# Side-chain preferences of a minibinder against a thioredoxin domain

The starting design is a helical minibinder of 63 residues that rests its third and fourth helices on a thioredoxin domain-containing protein from Colwelliaceae. All structures and binding outcomes here are predictions from a modelled interface, not measurements.

Target sequence: MCFFLITIITFASQVSATDNVNVNADSNTIELLDQHLKNEIGNIVYVDFWASWCIPCRKSFPWMNNLKAQYQEQGLTIISINLDHSRELADEFLMTIPANFPVIYDPKGLIARKYKLKGMPSSFIINRQGQIVSGHVGFNLEKQLAYEKEIHTLLYQVD

Starting design: NEEEIEEYIESLDWDEIKEIFVENGSEIPFELMYDQLSSTDDEKEIEYIEKHFRSFLKELLSQ

This is the structural model for those sequences.
Amino acid sequence: MCFFLITIITFASQVSATDNVNVNADSNTIELLDQHLKNEIGNIVYVDFWASWCIPCRKSFPWMNNLKAQYQEQGLTIISINLDHSRELADEFLMTIPANFPVIYDPKGLIARKYKLKGMPSSFIINRQGQIVSGHVGFNLEKQLAYEKEIHTLLYQVD
Amino acid sequence: NEEEIEEYIESLDWDEIKEIFVENGSEIPFELMYDQLSSTDDEKEIEYIEKHFRSFLKELLSQ
């Protein structure tokens, strides 16, 4: 089954990571995300899209670091995707607000295009079977509480 | 030179800016940044986002 019902599709029709000759710079970023997501089967995954120009992102990062620390043992992982046009801008943000989770760099917005982002910040919540179960736009206190409740439910859901 | 690029950027309207992003394969970043700009009335936030637009344009025009 080359396509999952996951909107984050690991395209099995694409090469395996070990045999992939890097001849297509545009596809490497999507394949990197797909590889991360395959490695996370069994975990609840929070995928966050951010950029240094994203005003609410300065508030969401401390929350994500705390969320990972609180729930990592219960199977929560966080993957972030950066949309800055230059690594230097992303690095400047990270110097002041560290990410305790992986950062995938998407400067041309290829991942953002694939997932049809409508605004920033955006996030997806992925269940232990690798399926996207929700997508969200924006971040404020009300949304923070709602996202955390949803994640908590998924973490303790009986298979 | 850098001064000429900056003067050119200051002369652009938003339709022209969008066209530059699209021509350089960056339409999605444009749409997301513009949505963020359109979502605020705070002058400091507007200036901050506009500074990032100018930085991005300068990079695109230098390629």
């Amino acid at each position: 089954m080359c396509f999952f019902l996951i909107t984050i599709i690991t395209f099995a029709s694409q090469v395996s990571a070990t045999d992939n000759v890097n001849v297509n710079a545009d596809s490497n970023t999507i394949e990197l995300l797909d590889q991360h997501l395959k490695n996370e089967i069994g975990n609840i995954v929070y995928v966050d899209f951010w950029a240094s120009w994203c005003i609410p992102c300065r508030k969401s990062f401390p929350w994500m670091n705390n969320l990972k620390a609180q729930y990592q043992e219960q199977g929560l992982t966080i993957i972030s995707i950066n949309l800055d046009h230059s690594r230097e801008l992303a690095d400047e943000f990270l110097m002041t607000i560290p990410a305790n989770f992986p950062v995938i760099y998407d400067p041309k917005g290829l991942i953002a295009r694939k997932y049809k982002l409508k605004g920033m910040p955006s996030s997806f919540i992925i269940n232990r079977q690798g399926q996207i179960v929700s997508g969200h736009v924006g971040f404020n206190l009300e949304k923070q509480l709602a996202y955390e409740k949803e994640i908590h439910t998924l973490l303790y859901q009986v298979d | 030179n850098e001064e000429e690029i900056e003067e050119y950027i200051e002369s652009l309207d938003w339709d022209e800016i969008k066209e530059i992003f699209v021509e350089n394969g960056s339409e999605i970043p444009f749409e997301l940044m513009y949505d963020q700009l359109s979502s605020t009335d705070d002058e400091k936030e507007i200036e901050y986002i506009e500074k990032h637009f100018r930085s991005f344009l300068k990079e695109l025009l230098s390629q």

From helix 3, binder L32, M33 and Q36 gather around target W53, and Q36 hydrogen-bonds to the backbone of target I55 and M120. Binder I28 lies against target A112 and R113, and binder P29 against target K108 and G109. Helix 4 runs from target I55 past S52 and W53 to L89 and H85.

## 1. D35Y

Binder D35, on helix 3, only grazes target K118 and G119. Versus the starting design, the D35Y variant is predicted to be about as good a binder. The tyrosine settles against target G119, apparently to little benefit, and is not kept.

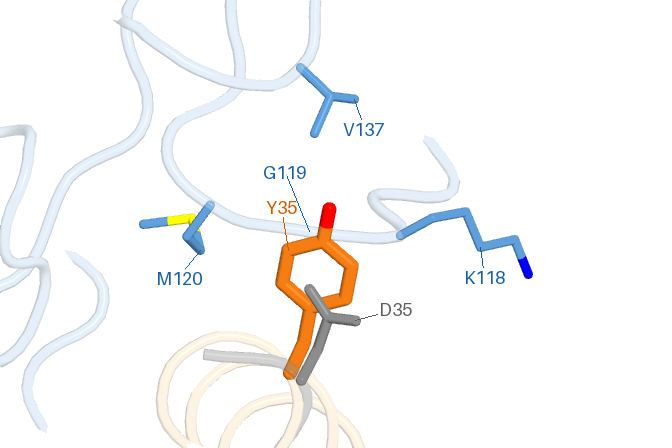
D35Y beside target K118, G119 and M120, with the old side chain gray, the new one orange and target residues blue. Throughout, dashed lines are the polar contacts of just the one model drawn; the text goes by what most predictions agree on, which may be fewer bonds.

## 2. Y48H, K51R and F56D

On helix 4, binder Y48 contacts target S52, W53 and I55, binder K51 has no steady partner, and binder F56 rests on target H85. Per the model, binding after these swaps moves upward, and all three are carried forward.

H48 keeps the tyrosine's hydrogen bond to the target S52 backbone, R51 brushes target L89, and binder D56 and L60 both meet target H85. Aspartate may suit that polar histidine, but no swap can be credited alone.

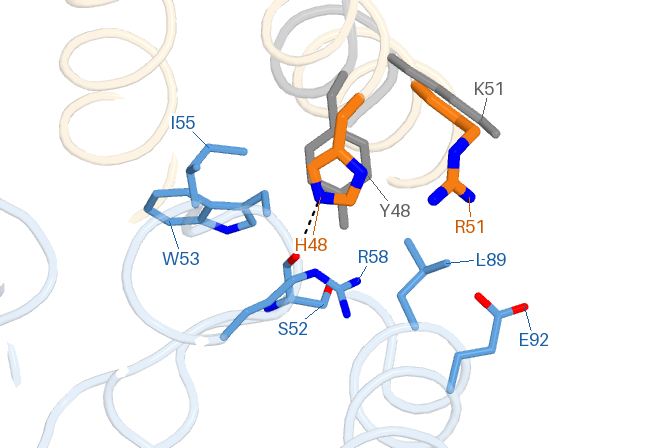
Y48H and K51R with target S52, W53, I55, L89 and E92.

## 3. I49V, H52T and D56M

Binder I49 skims target W53, and binder D56 touches target H85. Between them, binder H52 hydrogen-bonds to target S52 and lies against W53 and L89. With these swaps, the binder is expected to bind much less avidly than the best design so far.

V49 meets target I55 and M56 stays on target H85, but T52 retains only target W53. Threonine is probably too short to replace the histidine, although the other swaps may contribute.

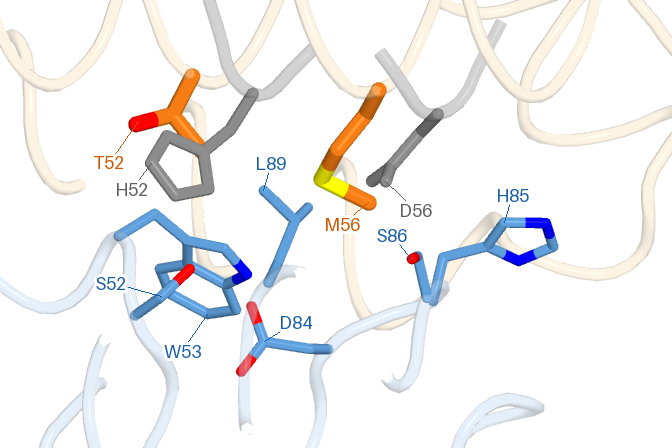
H52T and D56M with target S52, W53, H85 and L89.

## 4. P29F, L32E and E45Q

Binder P29 sits on target K108 and G109, binder L32 on target W53, G119 and M120, and binder E45 on target I55. Following the swaps, the modelled complex shows severely impaired binding.

No reliable pose emerges. Burying a glutamate's charge in the leucine's nonpolar site is a plausible cause, as is the bulk of F29.

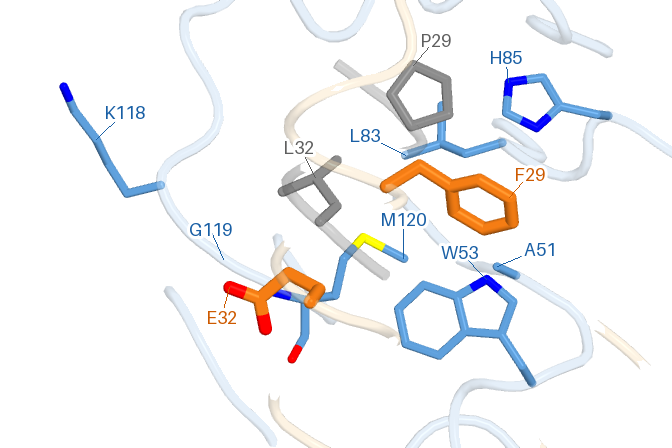
L32E and P29F with target W53, L83, G119 and M120.

## 5. S55V

Binder S55, on helix 4, hardly reaches target L89. Versus the best design so far, the S55V variant is predicted to be the stronger binder, and the swap is kept.

Valine packs against target L89, probably because its methyl groups suit a leucine better than a hydroxyl does. Binder R51 also gains a salt bridge to target E92.

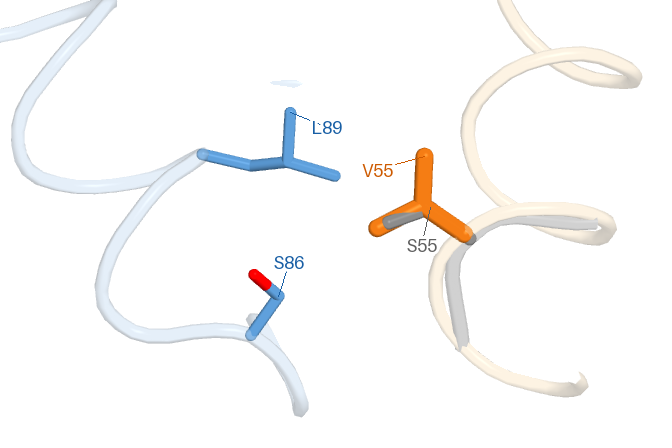
S55V with target S86 and L89.

## 6. Q36R

Binder Q36 lies against target W53 and C54 and hydrogen-bonds to the backbone of target I55 and M120. Computed binding after Q36R moves sharply downward, and the binder cannot be placed with confidence.

Glutamine's amide both donates and accepts hydrogen bonds. The longer arginine side chain only donates, so it probably cannot satisfy the same backbone groups.

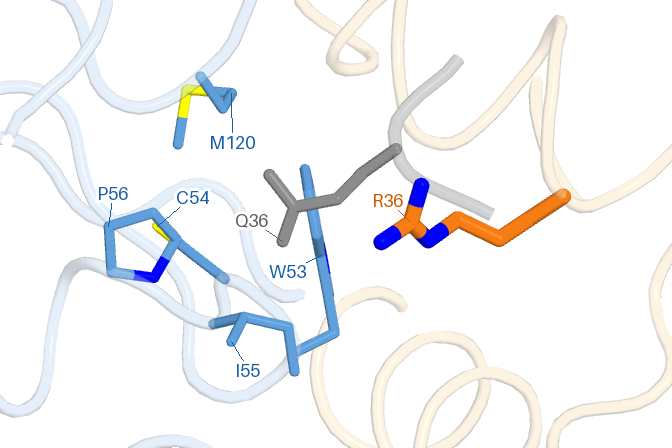
Q36R, laid onto the earlier design's pose, with target W53, C54, I55 and M120.

## 7. M33P, E45L and H48Y

Binder M33 touches target W53, binder E45 touches target I55, and binder H48 touches both while bonding to the target S52 backbone. With these swaps, the binder is predicted to bind far less avidly, with no dependable pose.

Proline within helix 3 is the likeliest cause, since it interrupts helical hydrogen bonding, whereas tyrosine at 48 is accommodated in the starting design.

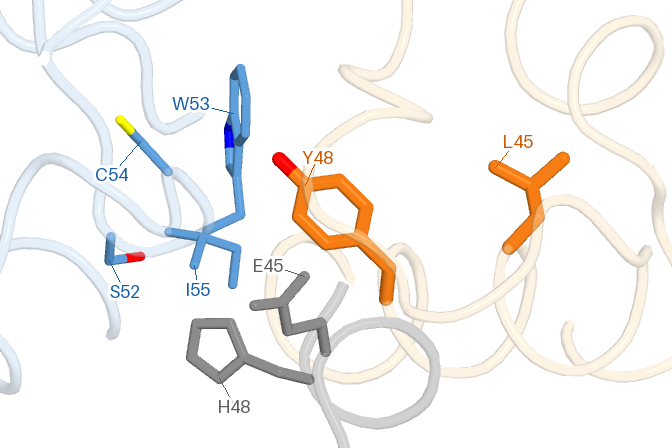
H48Y and E45L, laid onto the earlier design's pose, with target S52, W53 and I55.

## 8. S26L

Binder S26, on helix 3, makes glancing contact with target H85, P107 and K108. Following S26L, the modelled complex shows essentially unchanged binding. Leucine now leans on target H85 and K108, but this added contact seems insufficient by itself, and design 5 remains the best so far.

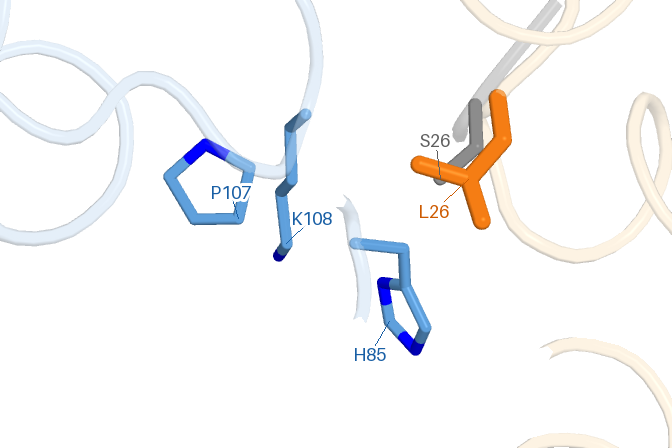
S26L with target H85, P107 and K108.

## 9. L32M, R51N and L60S

Binder L32 nestles among target W53, G119 and M120, binder R51 pairs with target E92, and binder L60 covers target H85. Versus the best design so far, this variant is predicted to be a much weaker binder.

N51 loses the salt bridge, and S60 scarcely reaches the target. M32 keeps the leucine's partners and adds target L117, yet binder Q36 loses its hydrogen bonds to the target backbone. Methionine may displace that glutamine one turn away, though the swaps cannot be separated.

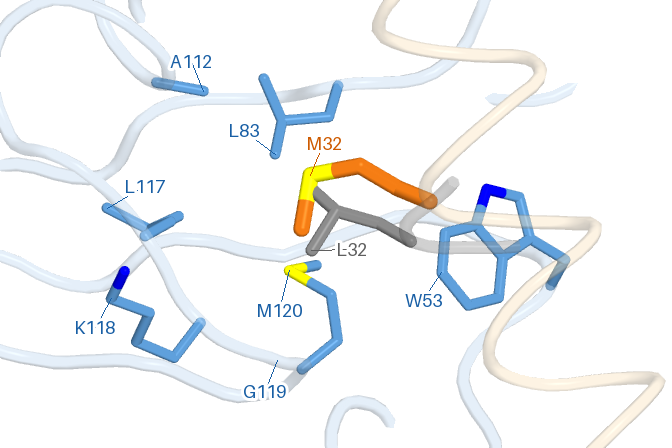
L32M with target W53, L117, G119 and M120.

## 10. S26L, I28T and P29I

Binder S26 lightly touches target H85, P107 and K108, binder I28 meets target R113, and binder P29 lies on target K108 and G109. Per the model, binding after these swaps moves upward, and all three are carried forward.

L26 rests on target H85 and K108, T28 adds target A112, and I29 adds target L83. Because S26L alone is neutral, the gain probably involves the other swaps. Isoleucine reaching the nonpolar target L83 is one plausible contribution.

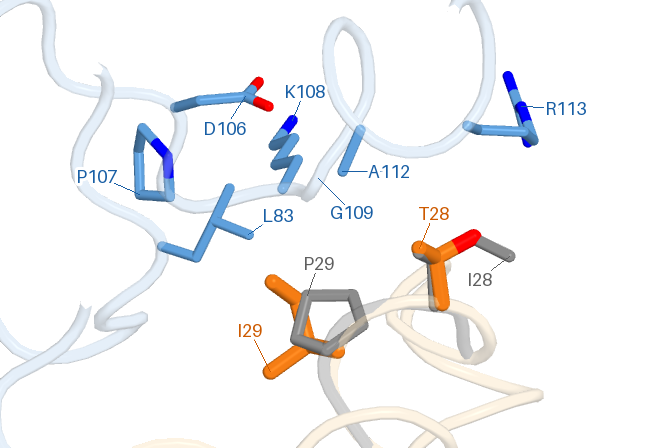
P29I and I28T with target L83, K108, G109, A112 and R113.

## 11. I29M, D56K and E59K

Binder I29 contacts target L83, K108 and G109, binder D56 touches target H85, and binder E59 hydrogen-bonds to target S86. With these swaps, the binder is expected to hold the target far less tightly.

The pose shifts, M29 keeps only target L83, and binder T28 and L60 lose their packing. Both lysines still form hydrogen bonds, so the cost may lie in the altered seating, whether methionine or the charge reversals cause it.

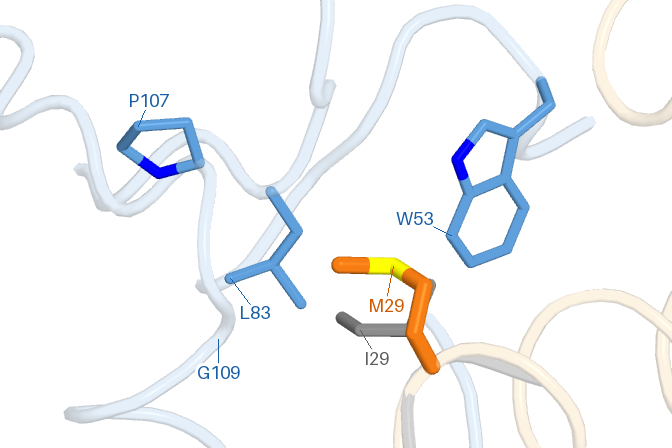
I29M, with the old binder laid onto the new pose, beside target W53, L83, P107 and G109.

## 12. Q36R

In the best design so far, now design 10, binder Q36 still touches target W53 and bonds to the backbone of target I55 and M120. Following Q36R, the complex shows impaired predicted binding.

This time a pose is found, with arginine against target W53 and P56 but without the backbone bonds. This supports the inference that the site needs glutamine's amide.

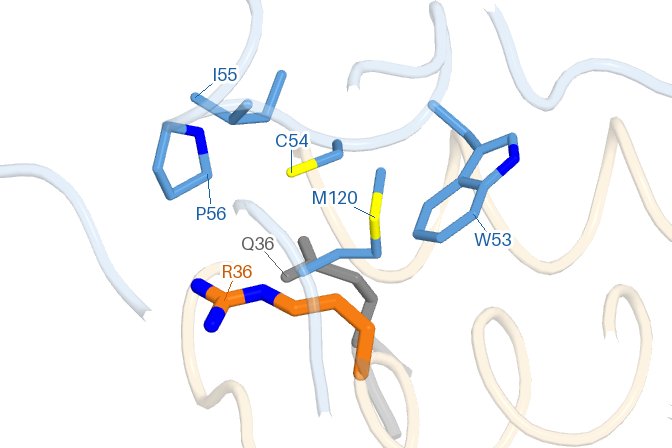
Q36R with target W53, I55, P56 and M120.

## 13. I29T, E45I and I49F

Binder I29 sits against target L83, K108 and G109, while binder E45 and I49 both touch target I55. Versus the best design so far, this variant is computed to be the weaker binder.

T29 only skims target L83 and G109, I45 has no steady partner, and F49 moves to target W53. Binder Q36 also loses its bond to the target I55 backbone. Uncovering I55 may explain the decline, as may added polarity at binder position 29.

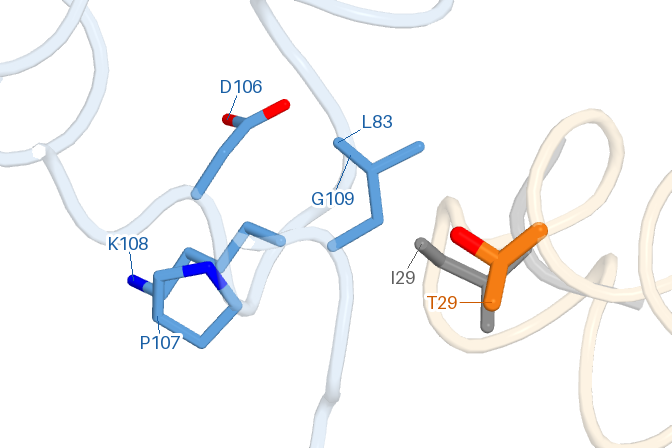
I29T with target L83, K108 and G109.

## 14. L26T, M33F and R51M

Binder L26 lies on target H85 and K108, binder M33 on target W53, and binder R51 pairs with target E92. Modelled binding after these swaps falls steeply.

T26 keeps only target K108, and the salt bridge disappears. F33 still meets target W53, but binder L32 loses that contact and binder H52 loses its bond to target S52. The rigid phenyl ring may disturb packing around the tryptophan, though it is not tested alone.

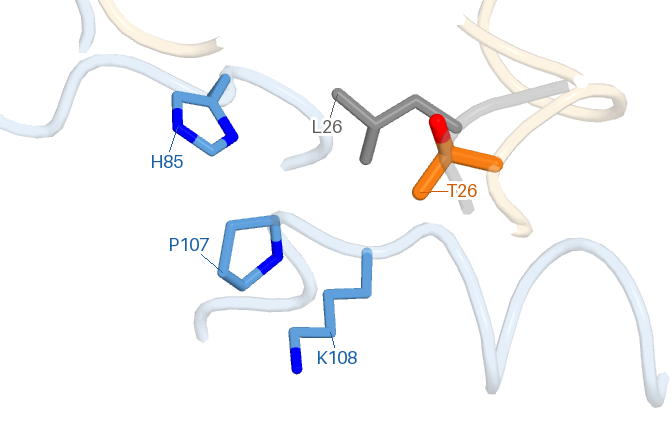
L26T with target H85, P107 and K108.

## 15. I29Q, D56R and L60Y

Binder I29 packs against target L83, K108 and G109, and binder D56 and L60 share target H85. With these swaps, the binder is predicted to bind much less avidly.

Q29 trades its packing for hydrogen bonds to the backbone of target L83 and P107. R56 and Y60 remain on target H85, but binder T28 leaves target R113 and binder E59 leaves target S86. The new bonds may not repay the cost of stripping water from an amide, and the larger helix 4 residues may also interfere.

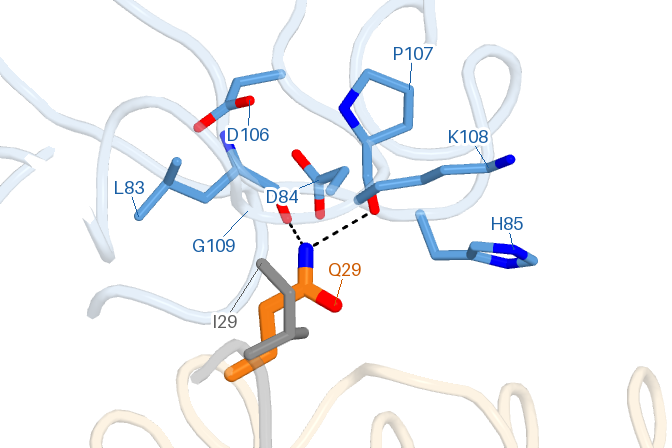
I29Q with target L83, P107, K108 and G109.

## 16. I29V, R51K and E59I

Binder I29 touches target L83, K108 and G109, binder R51 bridges to target E92, and binder E59 bonds to target S86. Following the swaps, predicted binding is about unchanged, and they are not kept.

V29 makes only light contact, K51 loses the salt bridge, and I59 rests on target S86 without a hydrogen bond. Neither these polar links nor close packing at 29 seems essential, unless the swaps offset one another.

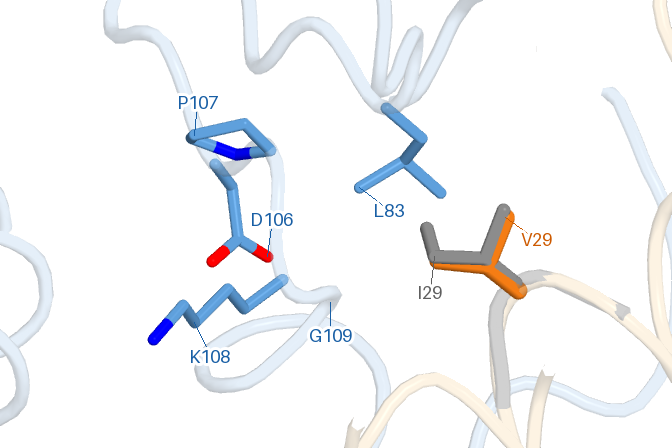
I29V with target L83, P107, K108 and G109.

## 17. L32G, E45I and L60Q

Binder L32 fills the space between target W53, L117, G119 and M120, binder E45 touches target I55, and binder L60 touches target H85. Versus the best design so far, this variant is predicted to be far weaker, and its placement is uncertain.

Glycine removes a central nonpolar side chain and tends to destabilize helices, making it the likeliest cause among the three.

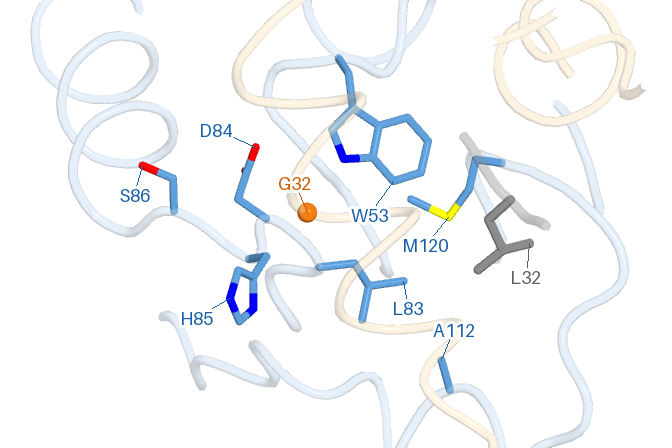
L32G, laid onto the earlier design's pose, with target W53, L83 and M120.

## The best design and what the target wants

Design 10 is the best overall and is predicted to bind far better than the start. It carries S26L, I28T, P29I, Y48H, K51R, S55V and F56D.

Final design: NEEEIEEYIESLDWDEIKEIFVENGLETIFELMYDQLSSTDDEKEIEHIERHFRVDLKELLSQ

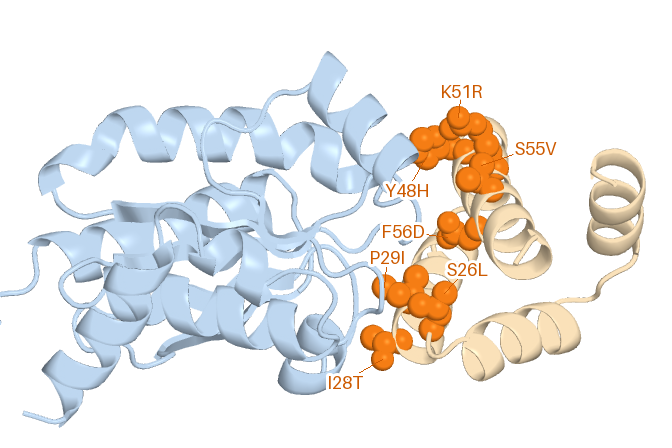
The final complex, with the target pale blue, the binder pale orange and side chains that differ from the start as orange spheres.

The predictions favor a binder that surrounds target W53 with leucine at 32, methionine at 33, glutamine at 36 and histidines at 48 and 52. The glutamine bonds to the backbone of target I55 and M120, and the histidines bond to target S52. Around this core, they favor valine at binder position 55 against target L89, a branched nonpolar residue (isoleucine or valine) at 29 near target L83, and leucine at 60 beside target H85. Binder Q36 and V55 have the firmest support, since the other preferences come from combined swaps.

Binder positions 26, 35, 51 and 59 tolerate at least some change, and added contact alone does not ensure better predicted binding. The predictions disfavor arginine at 36. With less certainty, they also disfavor replacing L32, proline or phenylalanine at 33, a short side chain at 52, and polar, long or aromatic residues at 29.